The target was a putative lumazine-binding protein from Cytophagales. Its site combined a patch of aromatic and other hydrophobic side chains with a polar rim of serines, lysines and an arginine.

Target sequence: MKKHTRMSPLKFTLLISCCLFSFTNAFSQAYDPEIMLTVKLLFDGMRAGDSTKVRNAFALGAVMMSVPKDPKDSLAVKKSSIDGFVKAVGTPHPDKWDEQIYNVDISCDLPMAIVWAPYKFYLGDKFSHCGVNVFTLIRMSNGWKITSVTDTRRKENCLVSAN

Starting minibinder, 68 residues: MKKLSKEEAERLYAAYYLTVFSLEDDEKFKTDTGKYKLTVTKDKNNPNAYVLELEKDGKKYEAILEVE

Structure prediction before any mutation:
Amino acid sequence: MKKHTRMSPLKFTLLISCCLFSFTNAFSQAYDPEIMLTVKLLFDGMRAGDSTKVRNAFALGAVMMSVPKDPKDSLAVKKSSIDGFVKAVGTPHPDKWDEQIYNVDISCDLPMAIVWAPYKFYLGDKFSHCGVNVFTLIRMSNGWKITSVTDTRRKENCLVSAN
Amino acid sequence: MKKLSKEEAERLYAAYYLTVFSLEDDEKFKTDTGKYKLTVTKDKNNPNAYVLELEKDGKKYEAILEVE
């Protein structure tokens, strides 16, 4: 009866290959993956009408702004208070607030991060508008928190994924 | 045209907050849910107010809602 339990050269080759590929993973990750968990918490809270999730994504004193339709003709940005936004999330409404993001870019200078997120926003299944969200986040004692969101808005010529 | 109650105007404003808070002075937001039609514009006379026009069950309602 032949023995079938000997370690094959393939198993040793796999172990050596795993060690050699470990360095590639270290170079591929330039930022804390928790940054995107905070952004996801915001969008999950919006979809669920969950004002607690949305509040928890933001730092105290955070701001929301929108770029004017024609900034050459305006001396002011459009601002929204986080308190007003959080209250609106928690108020019953007929349509899900569904924001979808694409081609996200992240840049970090710890403890700060910036997220560039092209988006489409839907009221339920109905397309509402698209643009780019720019998030600024800071790593605080209780996690990454959004300190600002600035967006552009348009109804046509939405950015699309290159892939 | 009937007057929309303050409470219903506040609920409608909150339901469309993300689409209306950035409205330009000359811009309209319109939606049709099948149950009602809503138009929201900025009030021409008060920069902190919105005009809501609701059509439901063949009847038209209006309110001016001042917001913080």

All structures and outcomes here were predicted by a model, not measured, and real binding may differ.

The binder's first helix laid Y17 and L18 against the target's F85 and W97, and the following loop reached the target's K69, K78 and R153. Each candidate was made from, and compared with, the best design so far, called the template. Substitutions always refer to the binder.

The first candidate combined L18->F, T19->Q and P47->D. L18 had rested against the target's F85, W97 and F121, and T19 against F121 and L123, while P47 had no steady partner. It ranked far higher and became the template. F18 kept leucine's aromatic neighbors and added the target's M46, suggesting that a ring filled the patch better. Q19 retained L123, and D47 made a backbone hydrogen bond to K78. The binder also shifted, pairing its E10 with the target's K87, so no single substitution could claim the gain.

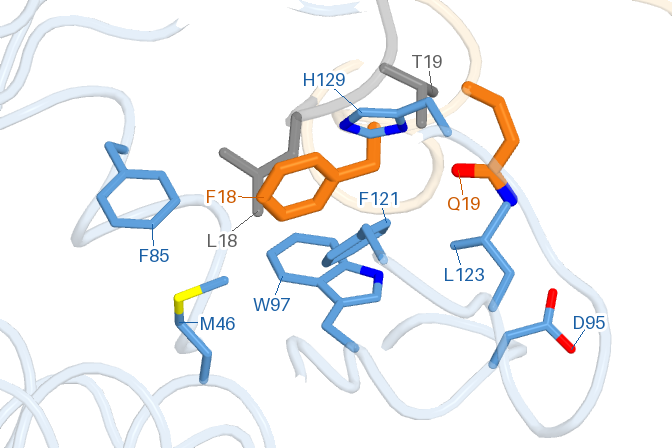
L18->F and T19->Q near M46, F85, W97, F121 and L123, with old side chains gray, new ones orange and target residues blue. Dashes in these pictures mark polar contacts in a single prediction; the text follows the consensus of the predictions, so the two can differ.

Next came A14->G, F21->N and E24->D. In the helix, A14 had sat against the target's A88 and T91; in the loop, F21 had met R153 and E24 had met K69. The candidate scored about level with the template, which stayed. G14 only grazed the target, but N21 made a backbone hydrogen bond to K78 and D24 a salt bridge to K69. Polar gains may have offset lost packing.

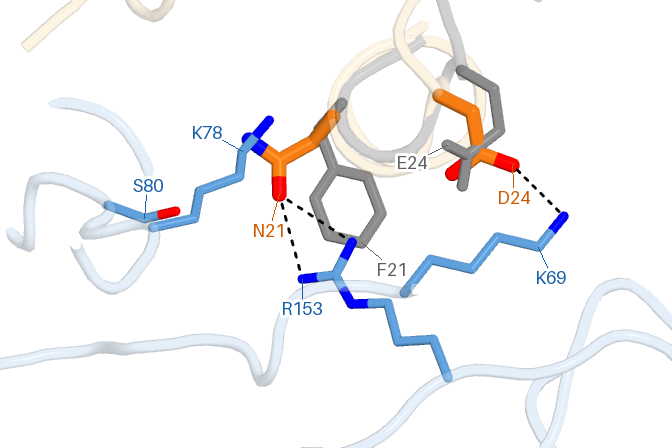
F21->N and E24->D beside target residues K69, K78, S80 and R153.

F21->W, E27->D and E68->G changed three loop residues that had, respectively, leaned on the target's R153, brushed K155 and hydrogen-bonded to S81. This candidate ranked lower. W21 spread over the target's S66, S80 and R153, while D27 made no lasting contact and G68 lost the hydrogen bond. Those losses perhaps outweighed the larger ring's reach.

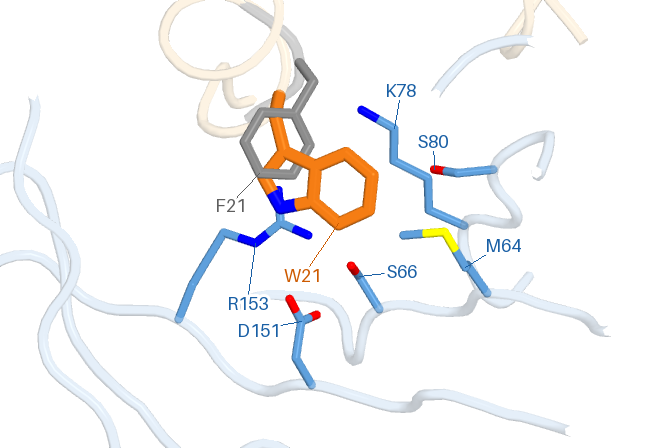
F21->W among target residues S66, K78, S80 and R153.

A14->V and A15->T replaced helix alanines lying against the target's A88 and T91, and H93, respectively. By the model, the result was less likely to bind. V14 kept its partners, but T15 only skimmed the target loop around H93, and the binder's E10 lost its salt bridge. Both new side chains branch close to the backbone, which may have suited this closely seated helix poorly.

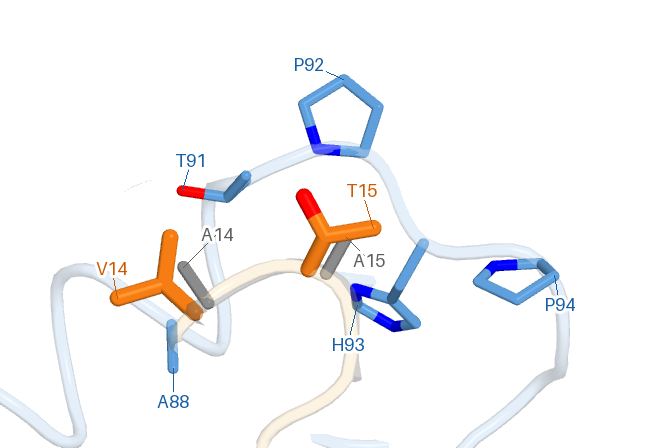
A14->V and A15->T facing target residues A88, T91 and H93.

Another candidate carried A14->T, Y17->D and F18->W. Between them, the old residues had covered the target's M46, F85, A88, T91, W97 and F121. It scored far below the template, and the model could not place the binder with any confidence. Swapping tyrosine's ring for a charge against hydrophobic surface was a plausible cause, though the other substitutions could have contributed.

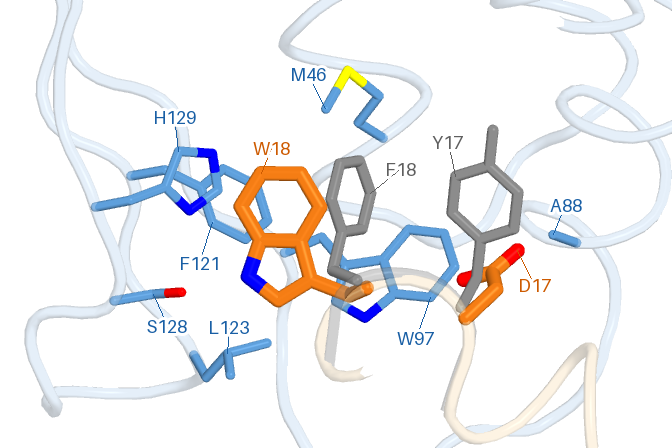
F18->W and Y17->D laid onto the template's pose, near target residues M46, A88, W97 and F121.

Y13->F, S22->F and E68->D followed. Y13 had made no steady contact, S22 had touched the target's R153, and E68 had bonded to S81 while lying near the like-charged D83. The candidate ranked higher, and all three substitutions were carried forward. F22 lay against the target's S66, K78 and R153, whereas F13 stayed out of contact and D68 merely brushed S81. The ring at 22 was the likeliest contributor, since lysine and arginine offer long stems to pack against.

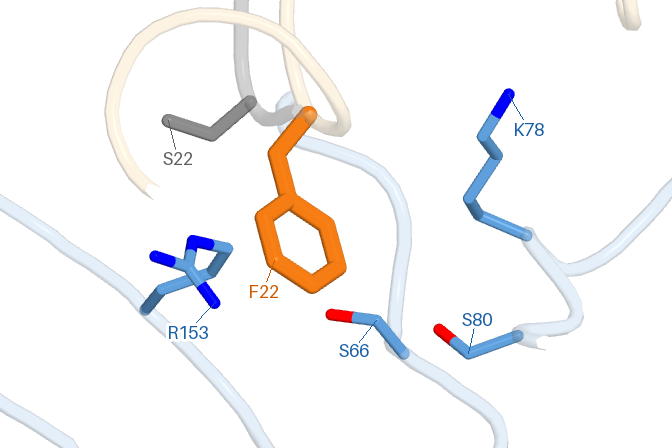
S22->F beside target residues S66, K78, S80 and R153.

In this template, F21 lay along the target's K78, K79 and S80, E24 hydrogen-bonded to the backbone of K69, and E27 grazed that lysine. With F21->V, E24->L and E27->Y, the design ranked far lower. V21 and L24 hardly reached the target, Y27 found no partner, and the binder's F22 lost S66 and K78. The loop seemed to have loosened as a whole.

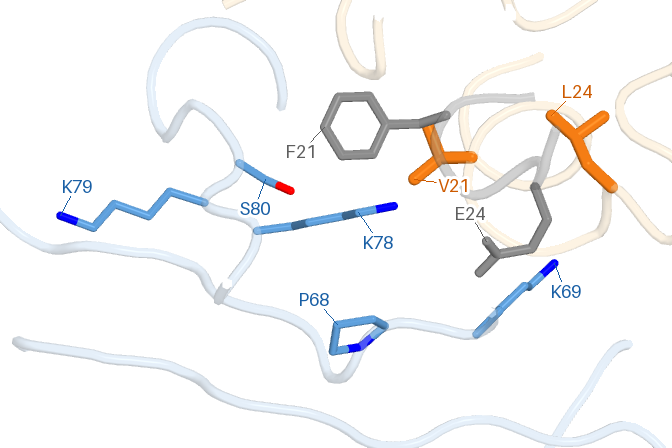
F21->V and E24->L near target residues K69, K78, K79 and S80.

A15->E, F21->I and F22->Y altered the alanine beside the target's H93 and the two rings flanking its K78. The candidate was far less likely to bind, by the model. The pose shifted: E15 met the target's P94, I21 lost contact, and Y22 hydrogen-bonded to D151. The binder's F18 also left M46 and F85, which probably cost more than the new bond returned.

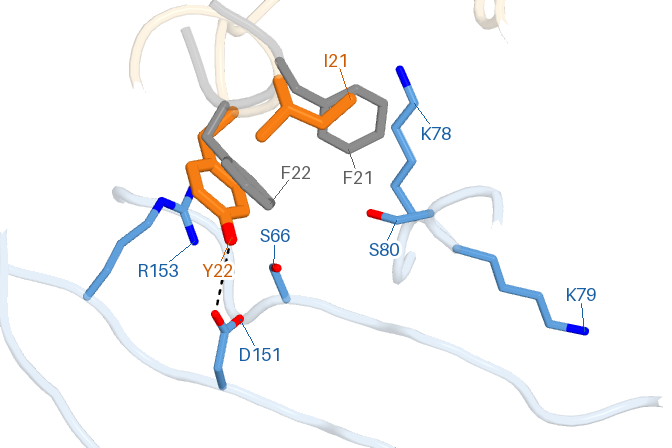
F22->Y and F21->I with target residues S66, K78, D151 and R153.

E10->Y and F18->V replaced the salt-bridge partner of the target's K87 and the ring in its hydrophobic patch. The pair scored below the template. Y10 rested on K87 without a charge to pair with it, and V18 reached the target's W97 and F121 but not M46 or F85. Valine was probably too small, although the lost salt bridge may also have mattered.

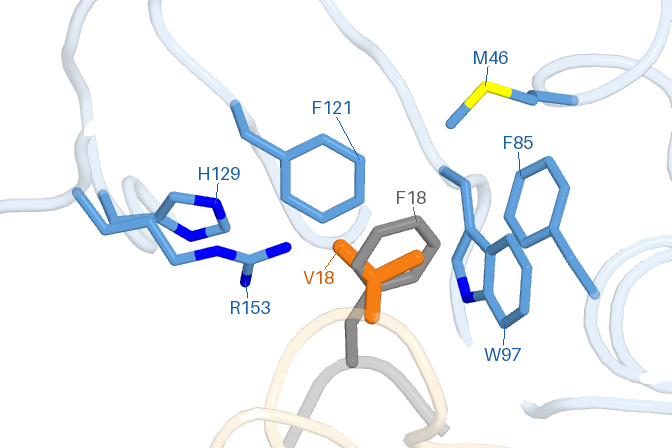
F18->V among target residues M46, F85, W97 and F121.

E10->K and E27->H exchanged two glutamates, one paired with the target's K87 and one lightly touching K69. This candidate ranked far lower. Neither new residue held a contact, and the binder's F21 moved from the target's K78, K79 and S80 to R153. Removing negative charge and adding a lysine likely suited the positive rim badly.

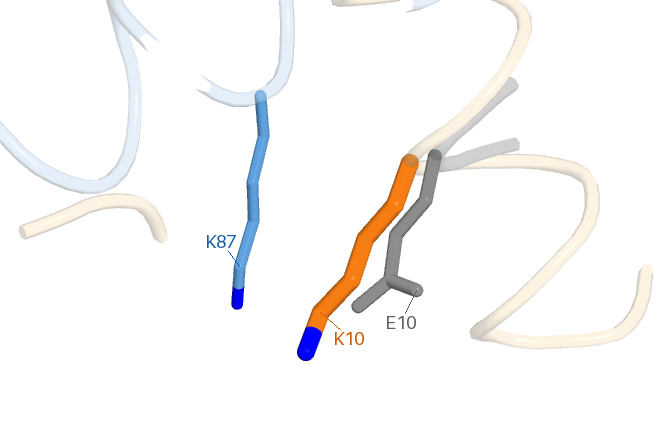
E10->K opposite the target's K87.

Then came F18->W, F22->E and D68->H. F18 had occupied the hydrophobic patch, F22 had met the target's S66, K78 and R153, and D68 had brushed S81. The result scored far below the template. W18 kept the same neighbors, E22 formed a salt bridge with R153, and H68 made a backbone hydrogen bond to S81. Yet the binder's A15, Y16 and Q19 all lost contacts, perhaps because bulky tryptophan displaced the helix. E22 also sat near the target's negative D151.

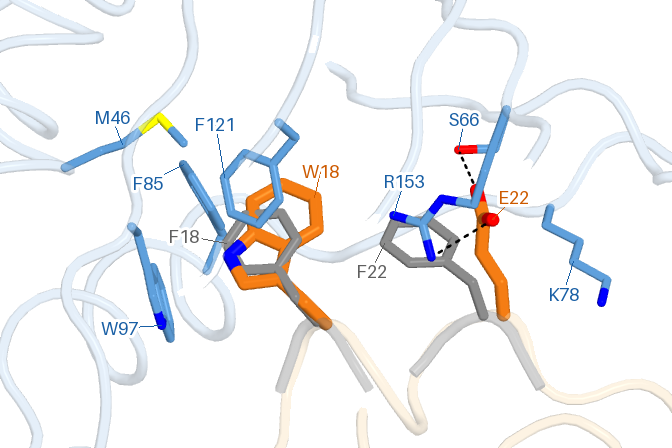
F18->W and F22->E with target residues M46, S66, F85, W97 and R153.

E10->Y returned alongside A15->M and N48->A, at positions that had paired with the target's K87, touched H93 and grazed K78. By the model, binding became less likely. Y10 lay against K87 and bonded to the backbone of the target's G84, M15 met P94 instead of H93, and A48 had no partner. The new contacts apparently did not make up for the salt bridge and the alanine's close fit.

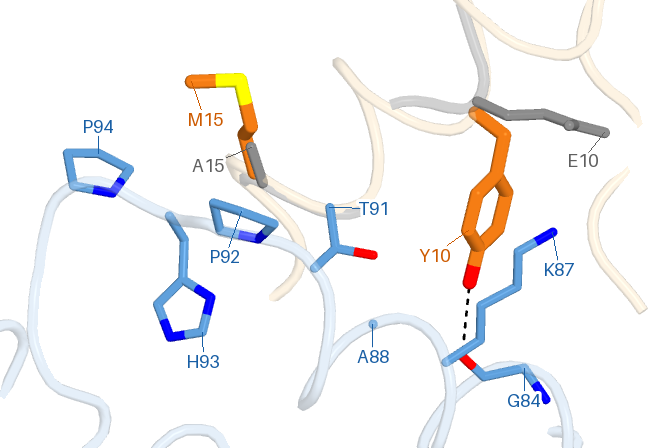
A15->M and E10->Y near target residues G84, K87, H93 and P94.

E10->D, F21->M and Y50->F changed the partner of the target's K87, the ring along K78 to S80, and a strand tyrosine hydrogen-bonded to K78. The ranking was essentially unchanged, and the template was kept. D10 scarcely reached K87, M21 touched only S80, and F50 lacked the hydroxyl for its bond. The contacts did not explain why these losses cost so little.

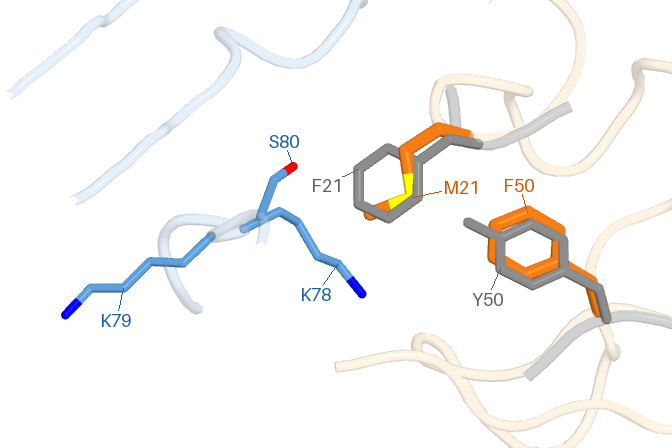
F21->M and Y50->F beside target residues K78, K79 and S80.

Q19->A and E27->Q affected a helix residue resting on the target's L123 and a loop residue just reaching K69. The candidate ranked far lower. Neither replacement made steady contact. Alanine was presumably too short to cover L123, though losing a negative charge near the rim may have shared the blame.

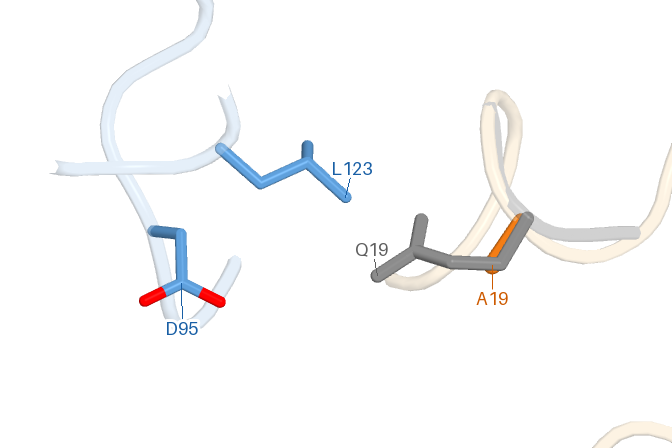
Q19->A near target residues D95 and L123.

F21->N was tried again, now with K30->T. F21 had lain along the target's K78, K79 and S80, while K30, on a strand, had no steady contact. This candidate scored above the template and replaced it. N21 hydrogen-bonded to S80 and made a backbone hydrogen bond to K78, while T30 stayed off the interface. The binder's F22 and D47 lost their contacts with K78, but its like-charged K42 was no longer close to that lysine either. Asparagine plausibly suited this polar edge, although it had brought no net gain earlier, in different company and without the S80 bond.

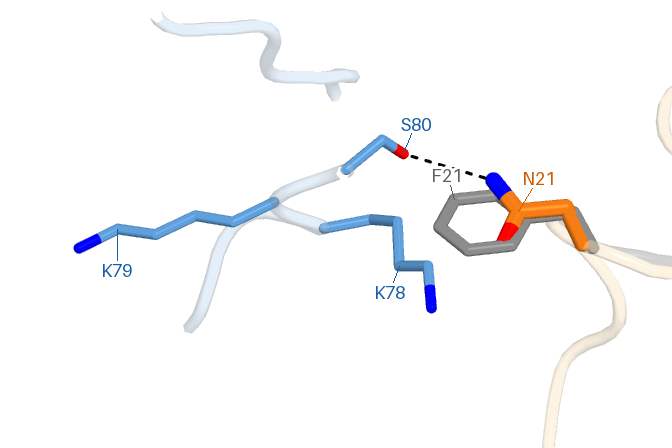
F21->N alongside target residues K78, K79 and S80.

A14->G, V20->I and E62->K were made on the new template. Of the old residues, only A14 had steadily touched the target, at A88 and T91. The candidate ranked about the same and was not adopted. G14 kept faint contact, and the other two made no lasting ones, suggesting that alanine's methyl group was dispensable here.

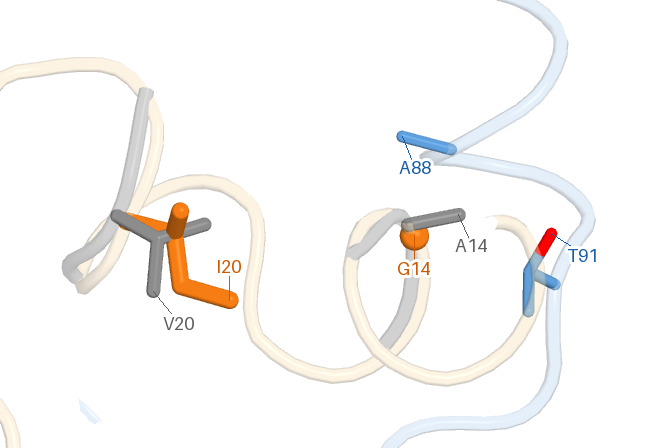
A14->G and V20->I with target residues A88 and T91.

The best design therefore carried Y13->F, L18->F, T19->Q, F21->N, S22->F, K30->T, P47->D and E68->D. It ranked far higher than the start, with a confidently predicted interface.

Final sequence: MKKLSKEEAERLFAAYYFQVNFLEDDEKFTTDTGKYKLTVTKDKNNDNAYVLELEKDGKKYEAILEVD

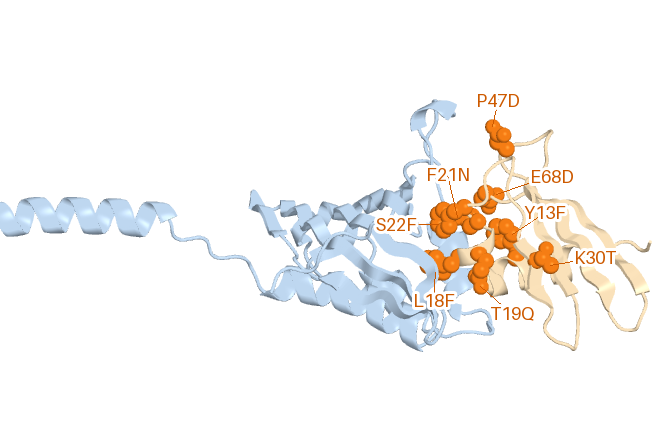
The final complex, with the target pale blue, the binder pale orange and side chains that differ from the start as orange spheres.

Against this target, the predictions favored a helix presenting Y17 and F18 to the hydrophobic patch around the target's F85 and W97, with Q19 long enough to reach L123. They favored small residues at binder positions 14 and 15, and an acidic one at 10 facing the target's K87. In the binder's loop, the preferred combination was a hydrogen-bonding asparagine at 21, phenylalanine at 22 against the target's S66 and R153, and acidic residues at 24 and 27 near K69.

Because substitutions came in groups, the cautions remained inferences. The predictions disfavored candidates with a charge in place of the ring at 17 or 22, valine or tryptophan at 18, larger residues at 15, alanine at 19, or fewer acidic side chains facing the target's lysines.